# Shaping a minibinder for an RNA-binding S4 domain protein

A surface rich in arginine poses a chemical problem. Its charged groups are comfortable in water, so a binder that covers them must offer salt bridges or hydrogen bonds in return, while also fitting the nonpolar patches between them. The target here, an RNA-binding S4 domain-containing protein from Actinomycetota, has such a surface, with acidic residues mixed in.

The target sequence: MRVDVWLWAVRLAKSRSVATAWCRAGHVRVNGSRVKPASSVKVGDTVEFRTDRDRVVDVVALLPRRVGAPEAVKAYVDRSPAPLPREYVAPAGVRDRGTGRPTKRERRALDRLRGRD

The starting binder, 74 residues forming three helices: EPELTREEYEEEKSAMLEAIDEFLAYEGASEEAKEFFRELLEEKLKNARTESEMMKALDEVMREMHEFIKELNQ

Computed backbone of the complex, before any changes:
């Protein structure tokens, strides 16, 4: 079964188009290897993918179409690392991680993109 | 290829915007960067009417985001 369809079917990807794009971008791995959108996935495979955090799931069932969340969660075992609580994150350690203020390097990169437009 | 309904288009756009936001959050990008790339995607989607056209727009933004992240990590 196509991995991009499976990710969508089990509600791990928000849309089929997003699942396809993430596979193309190298954000999805099956059994440790980067995959193409049409790469096969089977029961017993481990799928890794990045959202705002690392997600790791073991495939339990193949679903041909997107289903409701109660049925979707039965199709895999979630082994994803637990996210750290927000209050645990030190301000100094995260002020460069999406805090709304760009670093010097980020500002330079954004200025280049704006100039290309 | 058939044109998307307004509902289908808006659902897909919302999913793409959320996915971009998640990608940039994972990479530690600023809120300014997230806003820039959301606006870039919306601009590229303005004339998209089919699923394929929306996917092309997302692929283009993804390429720009990867170059941006690559520059940050140099």

All structures here are computational predictions, and all outcomes are calculated from the predicted interface rather than measured. Each mutant is built on the running best and compared with it, beginning with the starting binder. Changes are always in the binder.

## Tyrosine in place of Phe68, arginine in place of Glu71

What do an added hydroxyl and a reversed charge do in the third helix? Computed binding stays about level. Tyr68 keeps the old ring's contacts and adds a hydrogen bond to target Glu106. Arg71 gives up a salt bridge with target Arg112 and puts positive charge near both it and Arg116. A gain and a loss may cancel, and neither change is kept.

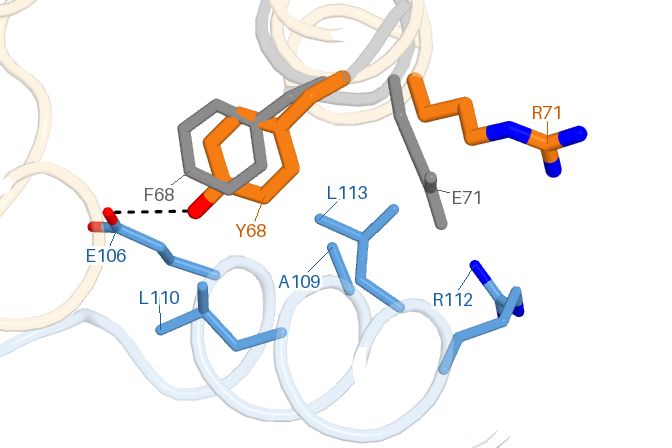
Tyrosine in place of Phe68 and arginine in place of Glu71 near target Glu106 and Arg112, with old side chains gray, new ones orange and target residues blue. The close-ups each come from a single predicted structure, whose polar contacts are dashed; the text goes by what most predictions agree on, which may be fewer bonds.

## Arginine in place of Ala33

How does a long, positive side chain fare at this small second-helix position? It leaves computed binding much the same. Ala33 rests against target Leu110, whereas Arg33 forms a salt bridge with target Glu106. The binder shifts, gaining some contacts and losing others, which may offset the new bridge. Alanine stays.

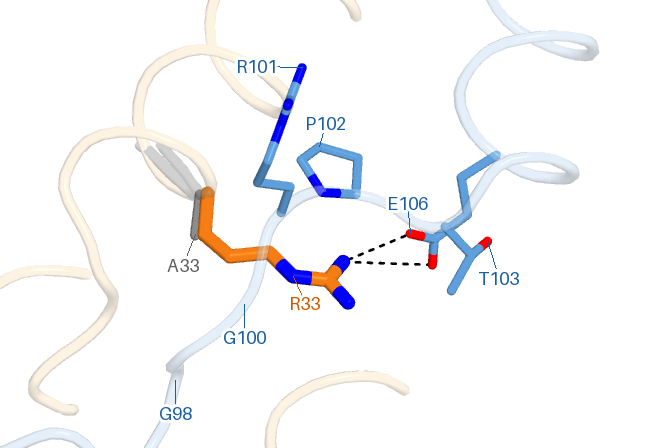
Arginine in place of Ala33 near target Pro102 and Glu106, with the old binder overlaid on the new pose.

## Arginine in place of Ala29

What about arginine in the loop between the first two helices? Computed binding goes up, and this mutant becomes the running best. Ala29 only grazes target Gly98 and Glu106, while Arg29 lies against Glu106. Its greater reach and opposite charge probably suit that acidic neighbor. Binder Glu71 also trades contact with target Ala109 for a backbone hydrogen bond with Arg105.

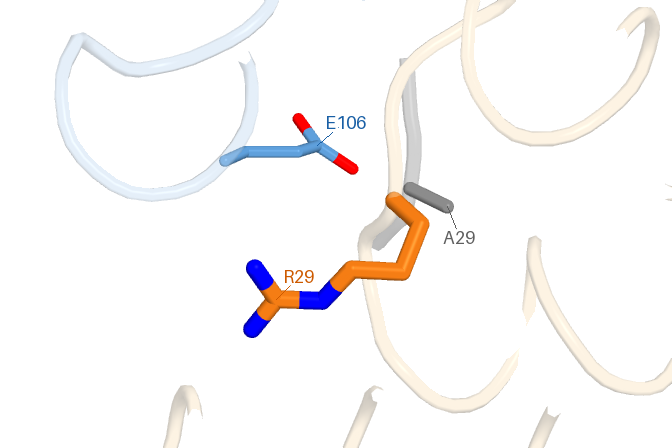
Arginine in place of Ala29, with target Glu106.

## Arginine in place of Glu43, methionine in place of Leu58

What follows from reversing a charge in the second helix and making a third-helix side chain more flexible? Computed binding rises, and both changes are carried forward. The contacts do not explain why. Position 43 has no consistent target partner before or after, and Met58 just brushes target Ala21, where leucine sits against both Val18 and Ala21. Neither change can be credited alone.

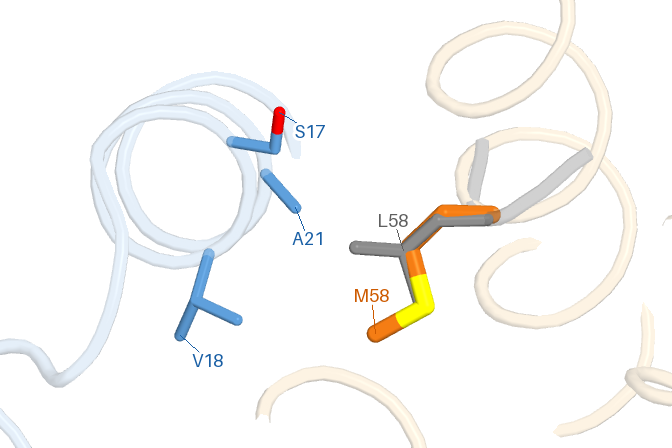
Methionine in place of Leu58, near target Ser17, Val18 and Ala21.

## Leucine in place of Tyr26

How does a branched, nonpolar side chain compare with this first-helix ring? Computed binding goes far down, so tyrosine stays. Tyr26 lies across target Arg50, Asp52, Arg53 and Asp54 and hydrogen-bonds to Asp54, while leucine reaches only Arg50. This charged patch seems to favor a broad ring with a polar tip, and leucine offers neither.

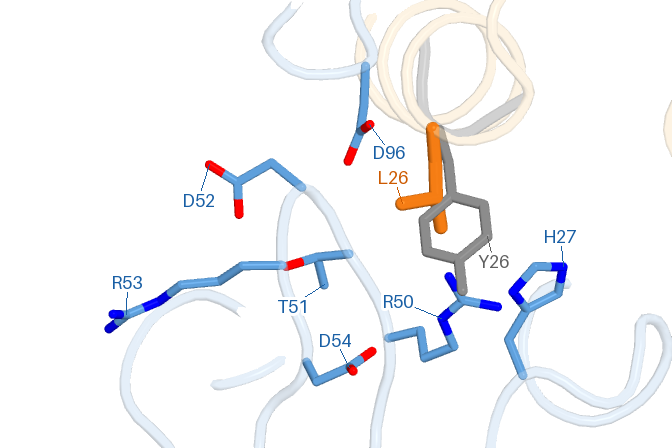
Leucine in place of Tyr26, near target Arg50, Asp52, Arg53 and Asp54.

## Valine in place of Leu72

Does side-chain length matter at the end of the third helix? Computed binding hardly moves. Leu72 touches target Arg105 and Glu106 and makes a backbone hydrogen bond with Arg105. Valine keeps only the Glu106 contact, suggesting that the links to Arg105 contribute little here. The running best keeps leucine.

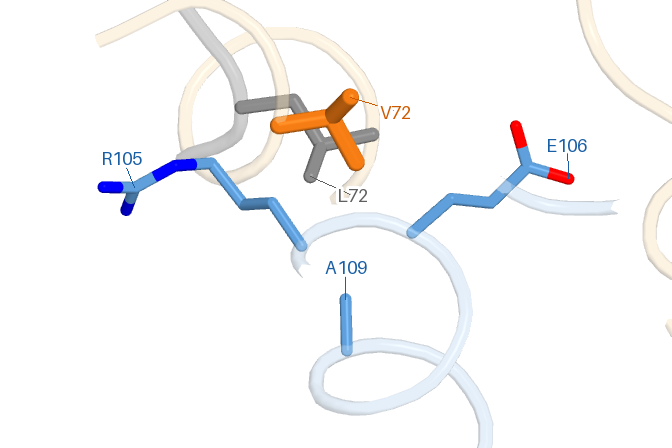
Valine in place of Leu72, near target Arg105, Glu106 and Ala109.

## Serine in place of Ala25

What does a small hydroxyl group do at this first-helix position? There is no appreciable difference in computed binding, and the change is set aside. Alanine and serine both merely skim target Asp52. Serine can donate a hydrogen bond to aspartate in principle, but none appears here.

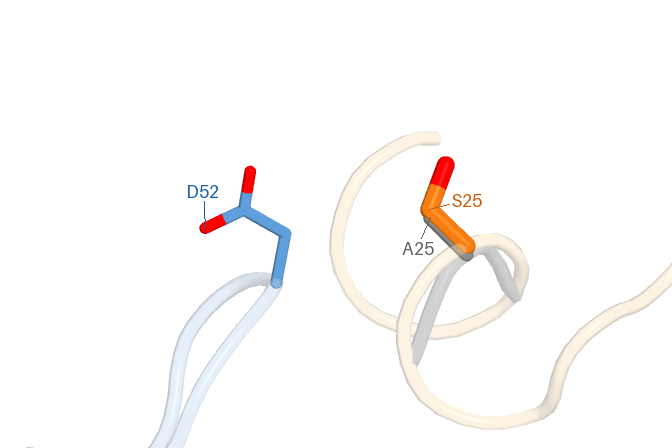
Serine in place of Ala25, with target Asp52.

## Alanine in place of Met55

What happens when a long side chain early in the third helix is cut to a methyl group? Computed binding holds about steady. Methionine contacts target Ser17, Thr20 and Ala21, while alanine scarcely reaches Ser17. A visible contact, it seems, need not be an important one. Met55 remains in the running best.

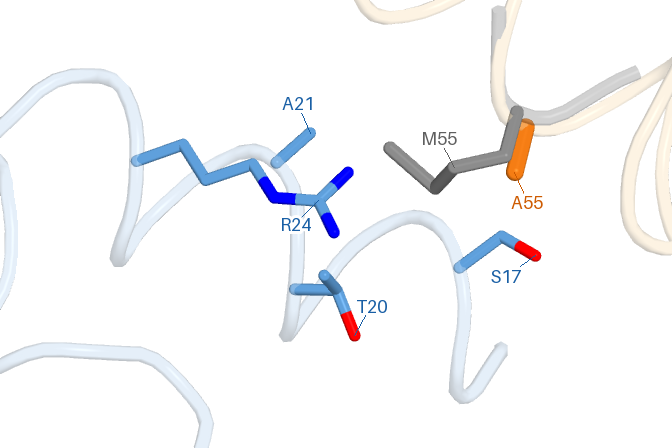
Alanine in place of Met55, near target Ser17, Thr20 and Ala21.

## Glycine in place of Ala19, serine in place of Glu22

How does the first helix take to two smaller residues? Computed binding falls steeply, and the mutant is dropped. In the running best, Ala19 meets target Val18, and Glu22 lies along target Thr51 and Asp52. The mutant cannot be placed reliably on the target, so its contacts are unknown. Glycine may loosen the helix, but either change could be responsible.

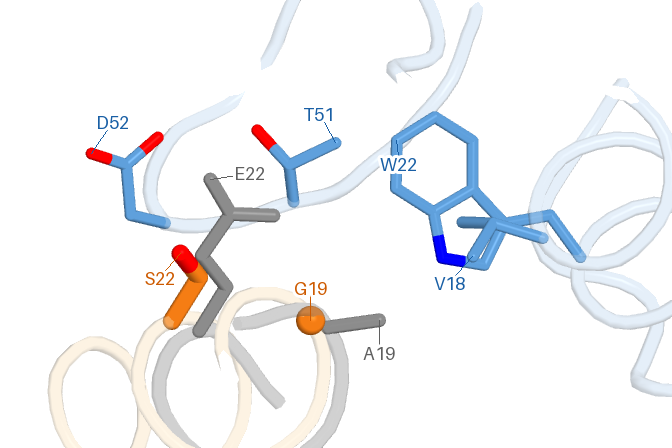
Glycine in place of Ala19 and serine in place of Glu22, with target Val18, Trp22, Thr51 and Asp52.

## Leucine in place of Ser30

Does a larger, nonpolar residue suit the loop after the first helix? Computed binding goes down, so serine stays. Leucine keeps the backbone hydrogen bond with target Glu106 but loses the one made by serine's hydroxyl, and it touches target Thr103 instead of Arg101 and Pro102. Nearby, binder Glu32 loses its salt bridge with target Arg114. A small polar residue probably helps seat this corner.

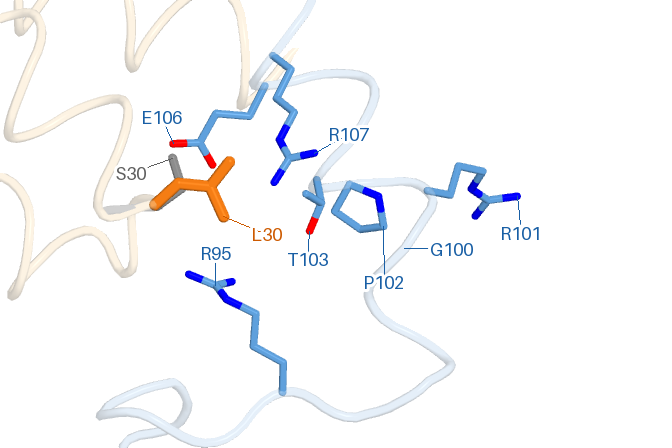
Leucine in place of Ser30, near target Arg101, Pro102, Thr103 and Glu106.

## Methionine in place of Phe23, tyrosine in place of Phe36

What comes of replacing a phenylalanine in each of the first two helices? The mutant roughly ties in computed binding and is not adopted. Met23 still touches target His27, and Tyr36 still covers target Leu110, Leu113 and Arg114. Both replacements are bulky and largely nonpolar, which may be enough to preserve the fit.

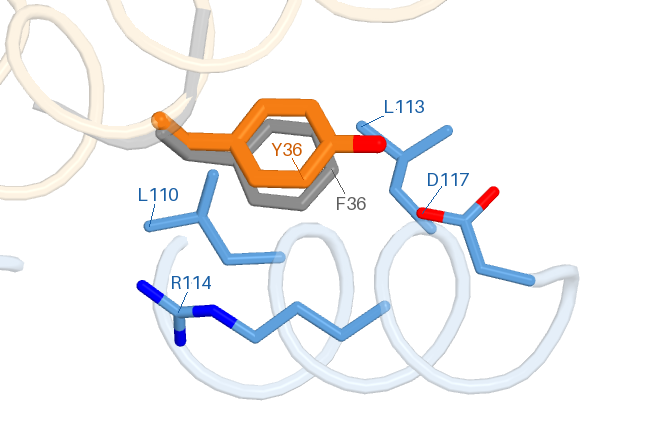
Tyrosine in place of Phe36, near target Leu110, Leu113 and Arg114.

## Glutamine in place of Glu22, phenylalanine in place of Tyr26

What if the first helix keeps its side-chain shapes but sheds a charge and a hydroxyl? Computed binding drops a long way, and neither change is kept. Both new residues touch the same target neighbors as before, but Phe26 cannot hydrogen-bond to target Asp54. Leucine at this position also lacks that bond, which suggests it matters, though the lost charge at position 22 may contribute.

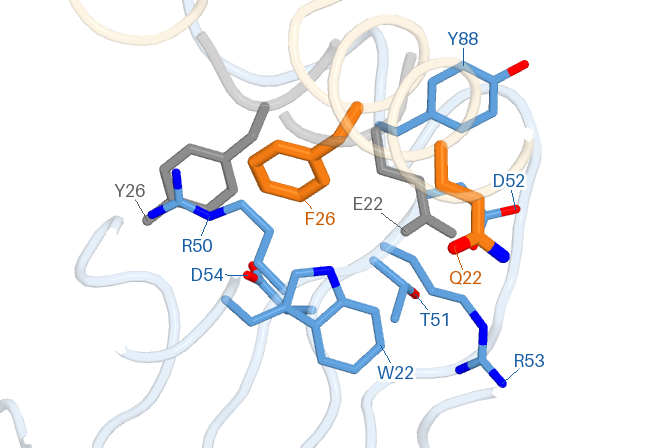
Glutamine in place of Glu22 and phenylalanine in place of Tyr26, near target Arg50, Thr51, Asp52 and Asp54.

## Valine in place of Asp59

How does exchanging an acid for a nonpolar group in the third helix turn out? It sends computed binding far down. Asp59 forms a salt bridge with target Arg24, while valine leans on target Ala21 instead. Farther off, binder Tyr26 loses its hydrogen bond to target Asp54, so the bridge may help position the binder as a whole. Aspartate stays.

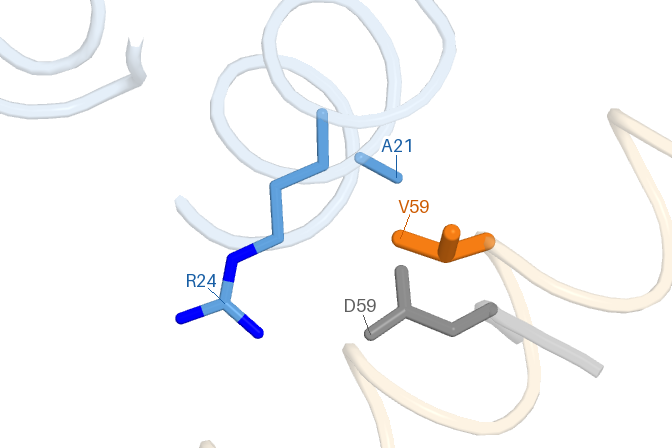
Valine in place of Asp59, with target Ala21 and Arg24.

## Lysine in place of Glu27

What does reversing a charge at the end of the first helix do? Computed binding goes down sharply, and glutamate is retained. Glu27 forms a salt bridge with target Arg50, whereas lysine finds no lasting partner, and binder Tyr26 also loses contact with Arg50. Replacing attraction with repulsion probably disturbs the surrounding patch.

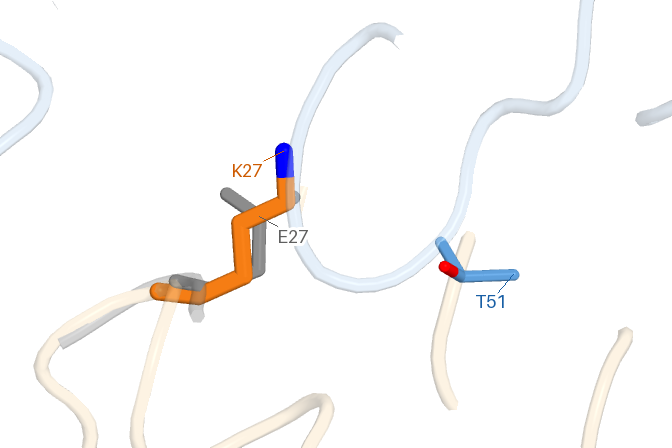
Lysine in place of Glu27 and target Thr51, with the old binder overlaid on the new pose.

## Tyrosine in place of Met62

How does a ring with a polar tip fare midway along the third helix? Up goes computed binding, making this mutant the running best. Methionine makes only glancing contact with target Ala21, Ala25 and His27. Tyrosine settles against them and hydrogen-bonds to target Trp22. The fuller fit and new bond appear to outweigh losses elsewhere, including a salt bridge between binder Arg29 and target Glu106.

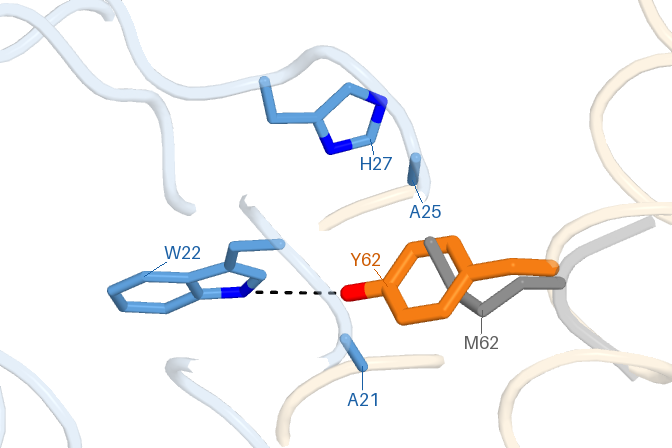
Tyrosine in place of Met62, near target Ala21, Trp22, Ala25 and His27.

## Arginine in place of Ala15, histidine in place of Phe36

What is the effect of more polar residues in the first and second helices? Computed binding falls far, and both changes are discarded. Ala15 ordinarily touches target Lys14, and Phe36 covers target Leu110, Leu113 and Arg114. No trustworthy arrangement emerges for the mutant, so explanations are tentative: arginine may repel the lysine, or histidine may be too polar for the leucines.

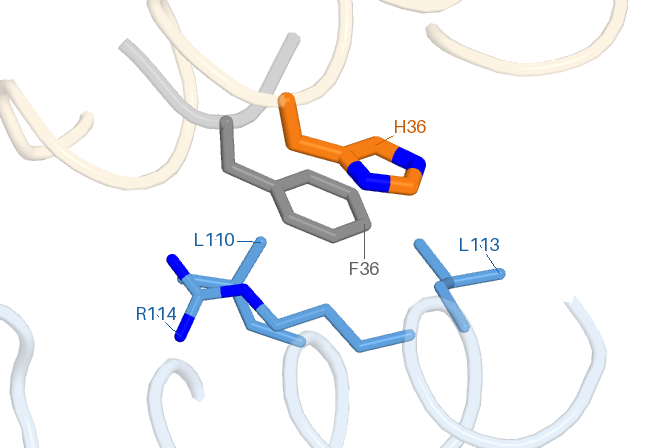
Histidine in place of Phe36, with target Leu110, Leu113 and Arg114.

## Valine in place of Leu72, with Tyr62 present

Does this change behave differently now that the binder carries Tyr62? Computed binding is again essentially unchanged, and leucine stays. This time valine touches both target Arg105 and Glu106, though the backbone hydrogen bond with Arg105 is still lost. The repeat supports the idea that this position tolerates a shorter side chain.

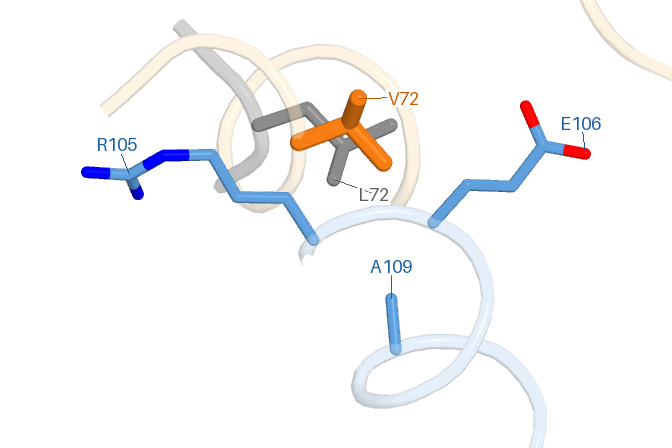
Valine in place of Leu72, with target Arg105, Glu106 and Ala109.

## Threonine in place of Glu22, isoleucine in place of Phe36

How do side chains that branch next to the backbone fare in the first two helices? Computed binding goes far down, and the mutant is not kept. Glu22 normally meets target Thr51 and Asp52, and Phe36 the patch around target Leu110, but the mutant's placement is too uncertain to show what replaces these contacts. Such branching can fit awkwardly in a helix, although the two changes cannot be judged separately.

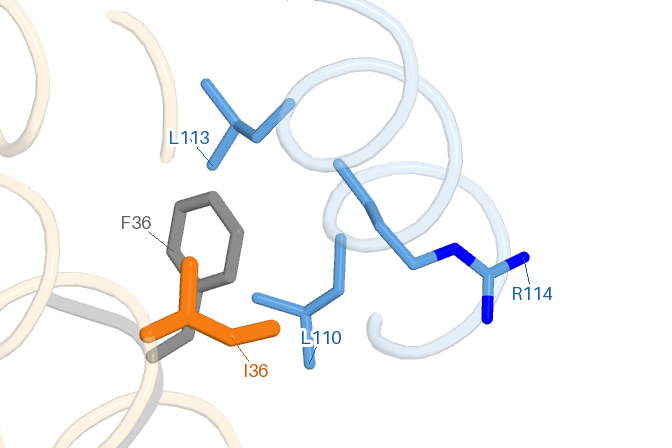
Isoleucine in place of Phe36, with target Leu110, Leu113 and Arg114.

## What this target wants from a binder

The overall best design: EPELTREEYEEEKSAMLEAIDEFLAYEGRSEEAKEFFRELLERKLKNARTESEMMKAMDEVYREMHEFIKELNQ

It carries arginine in place of Ala29, arginine in place of Glu43, methionine in place of Leu58 and tyrosine in place of Met62. Its computed binding is far above that of the starting binder, and its interface is predicted with confidence.

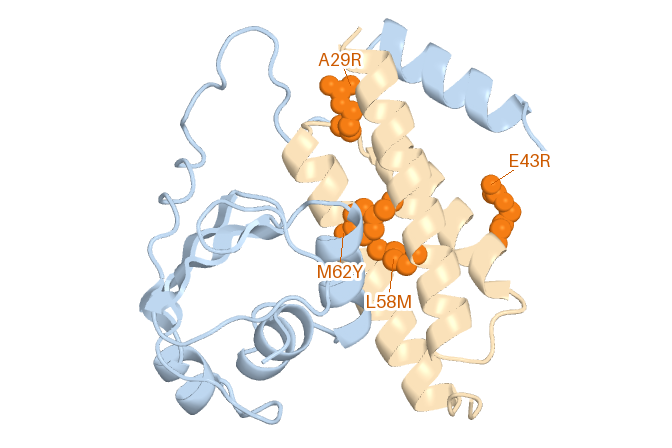
The final complex, with the target pale blue, the binder pale orange and side chains that differ from the start as orange spheres.

The predictions favor acids facing the target's arginines, notably binder Glu27 against Arg50 and binder Asp59 against Arg24. They also favor tyrosines that combine packing with a hydrogen bond, with Tyr26 reaching target Asp54 and Tyr62 reaching target Trp22. Beside target Glu106, the preferred binder loop has a long, positive Arg29 and a small, polar Ser30.

A large aromatic ring at binder position 36 appears to suit target Leu110 and Leu113, and binder Glu22 seems worth keeping, but both lessons rest on paired changes. Arg43 and Met58 are likewise supported only together. Binder positions 25, 55 and 72 tolerate the replacements tried.

The predictions argue against removing the acid at binder position 59, reversing it at 27, or putting leucine at 26 or 30. On this charged surface, they favor adding contact while keeping those polar partnerships intact.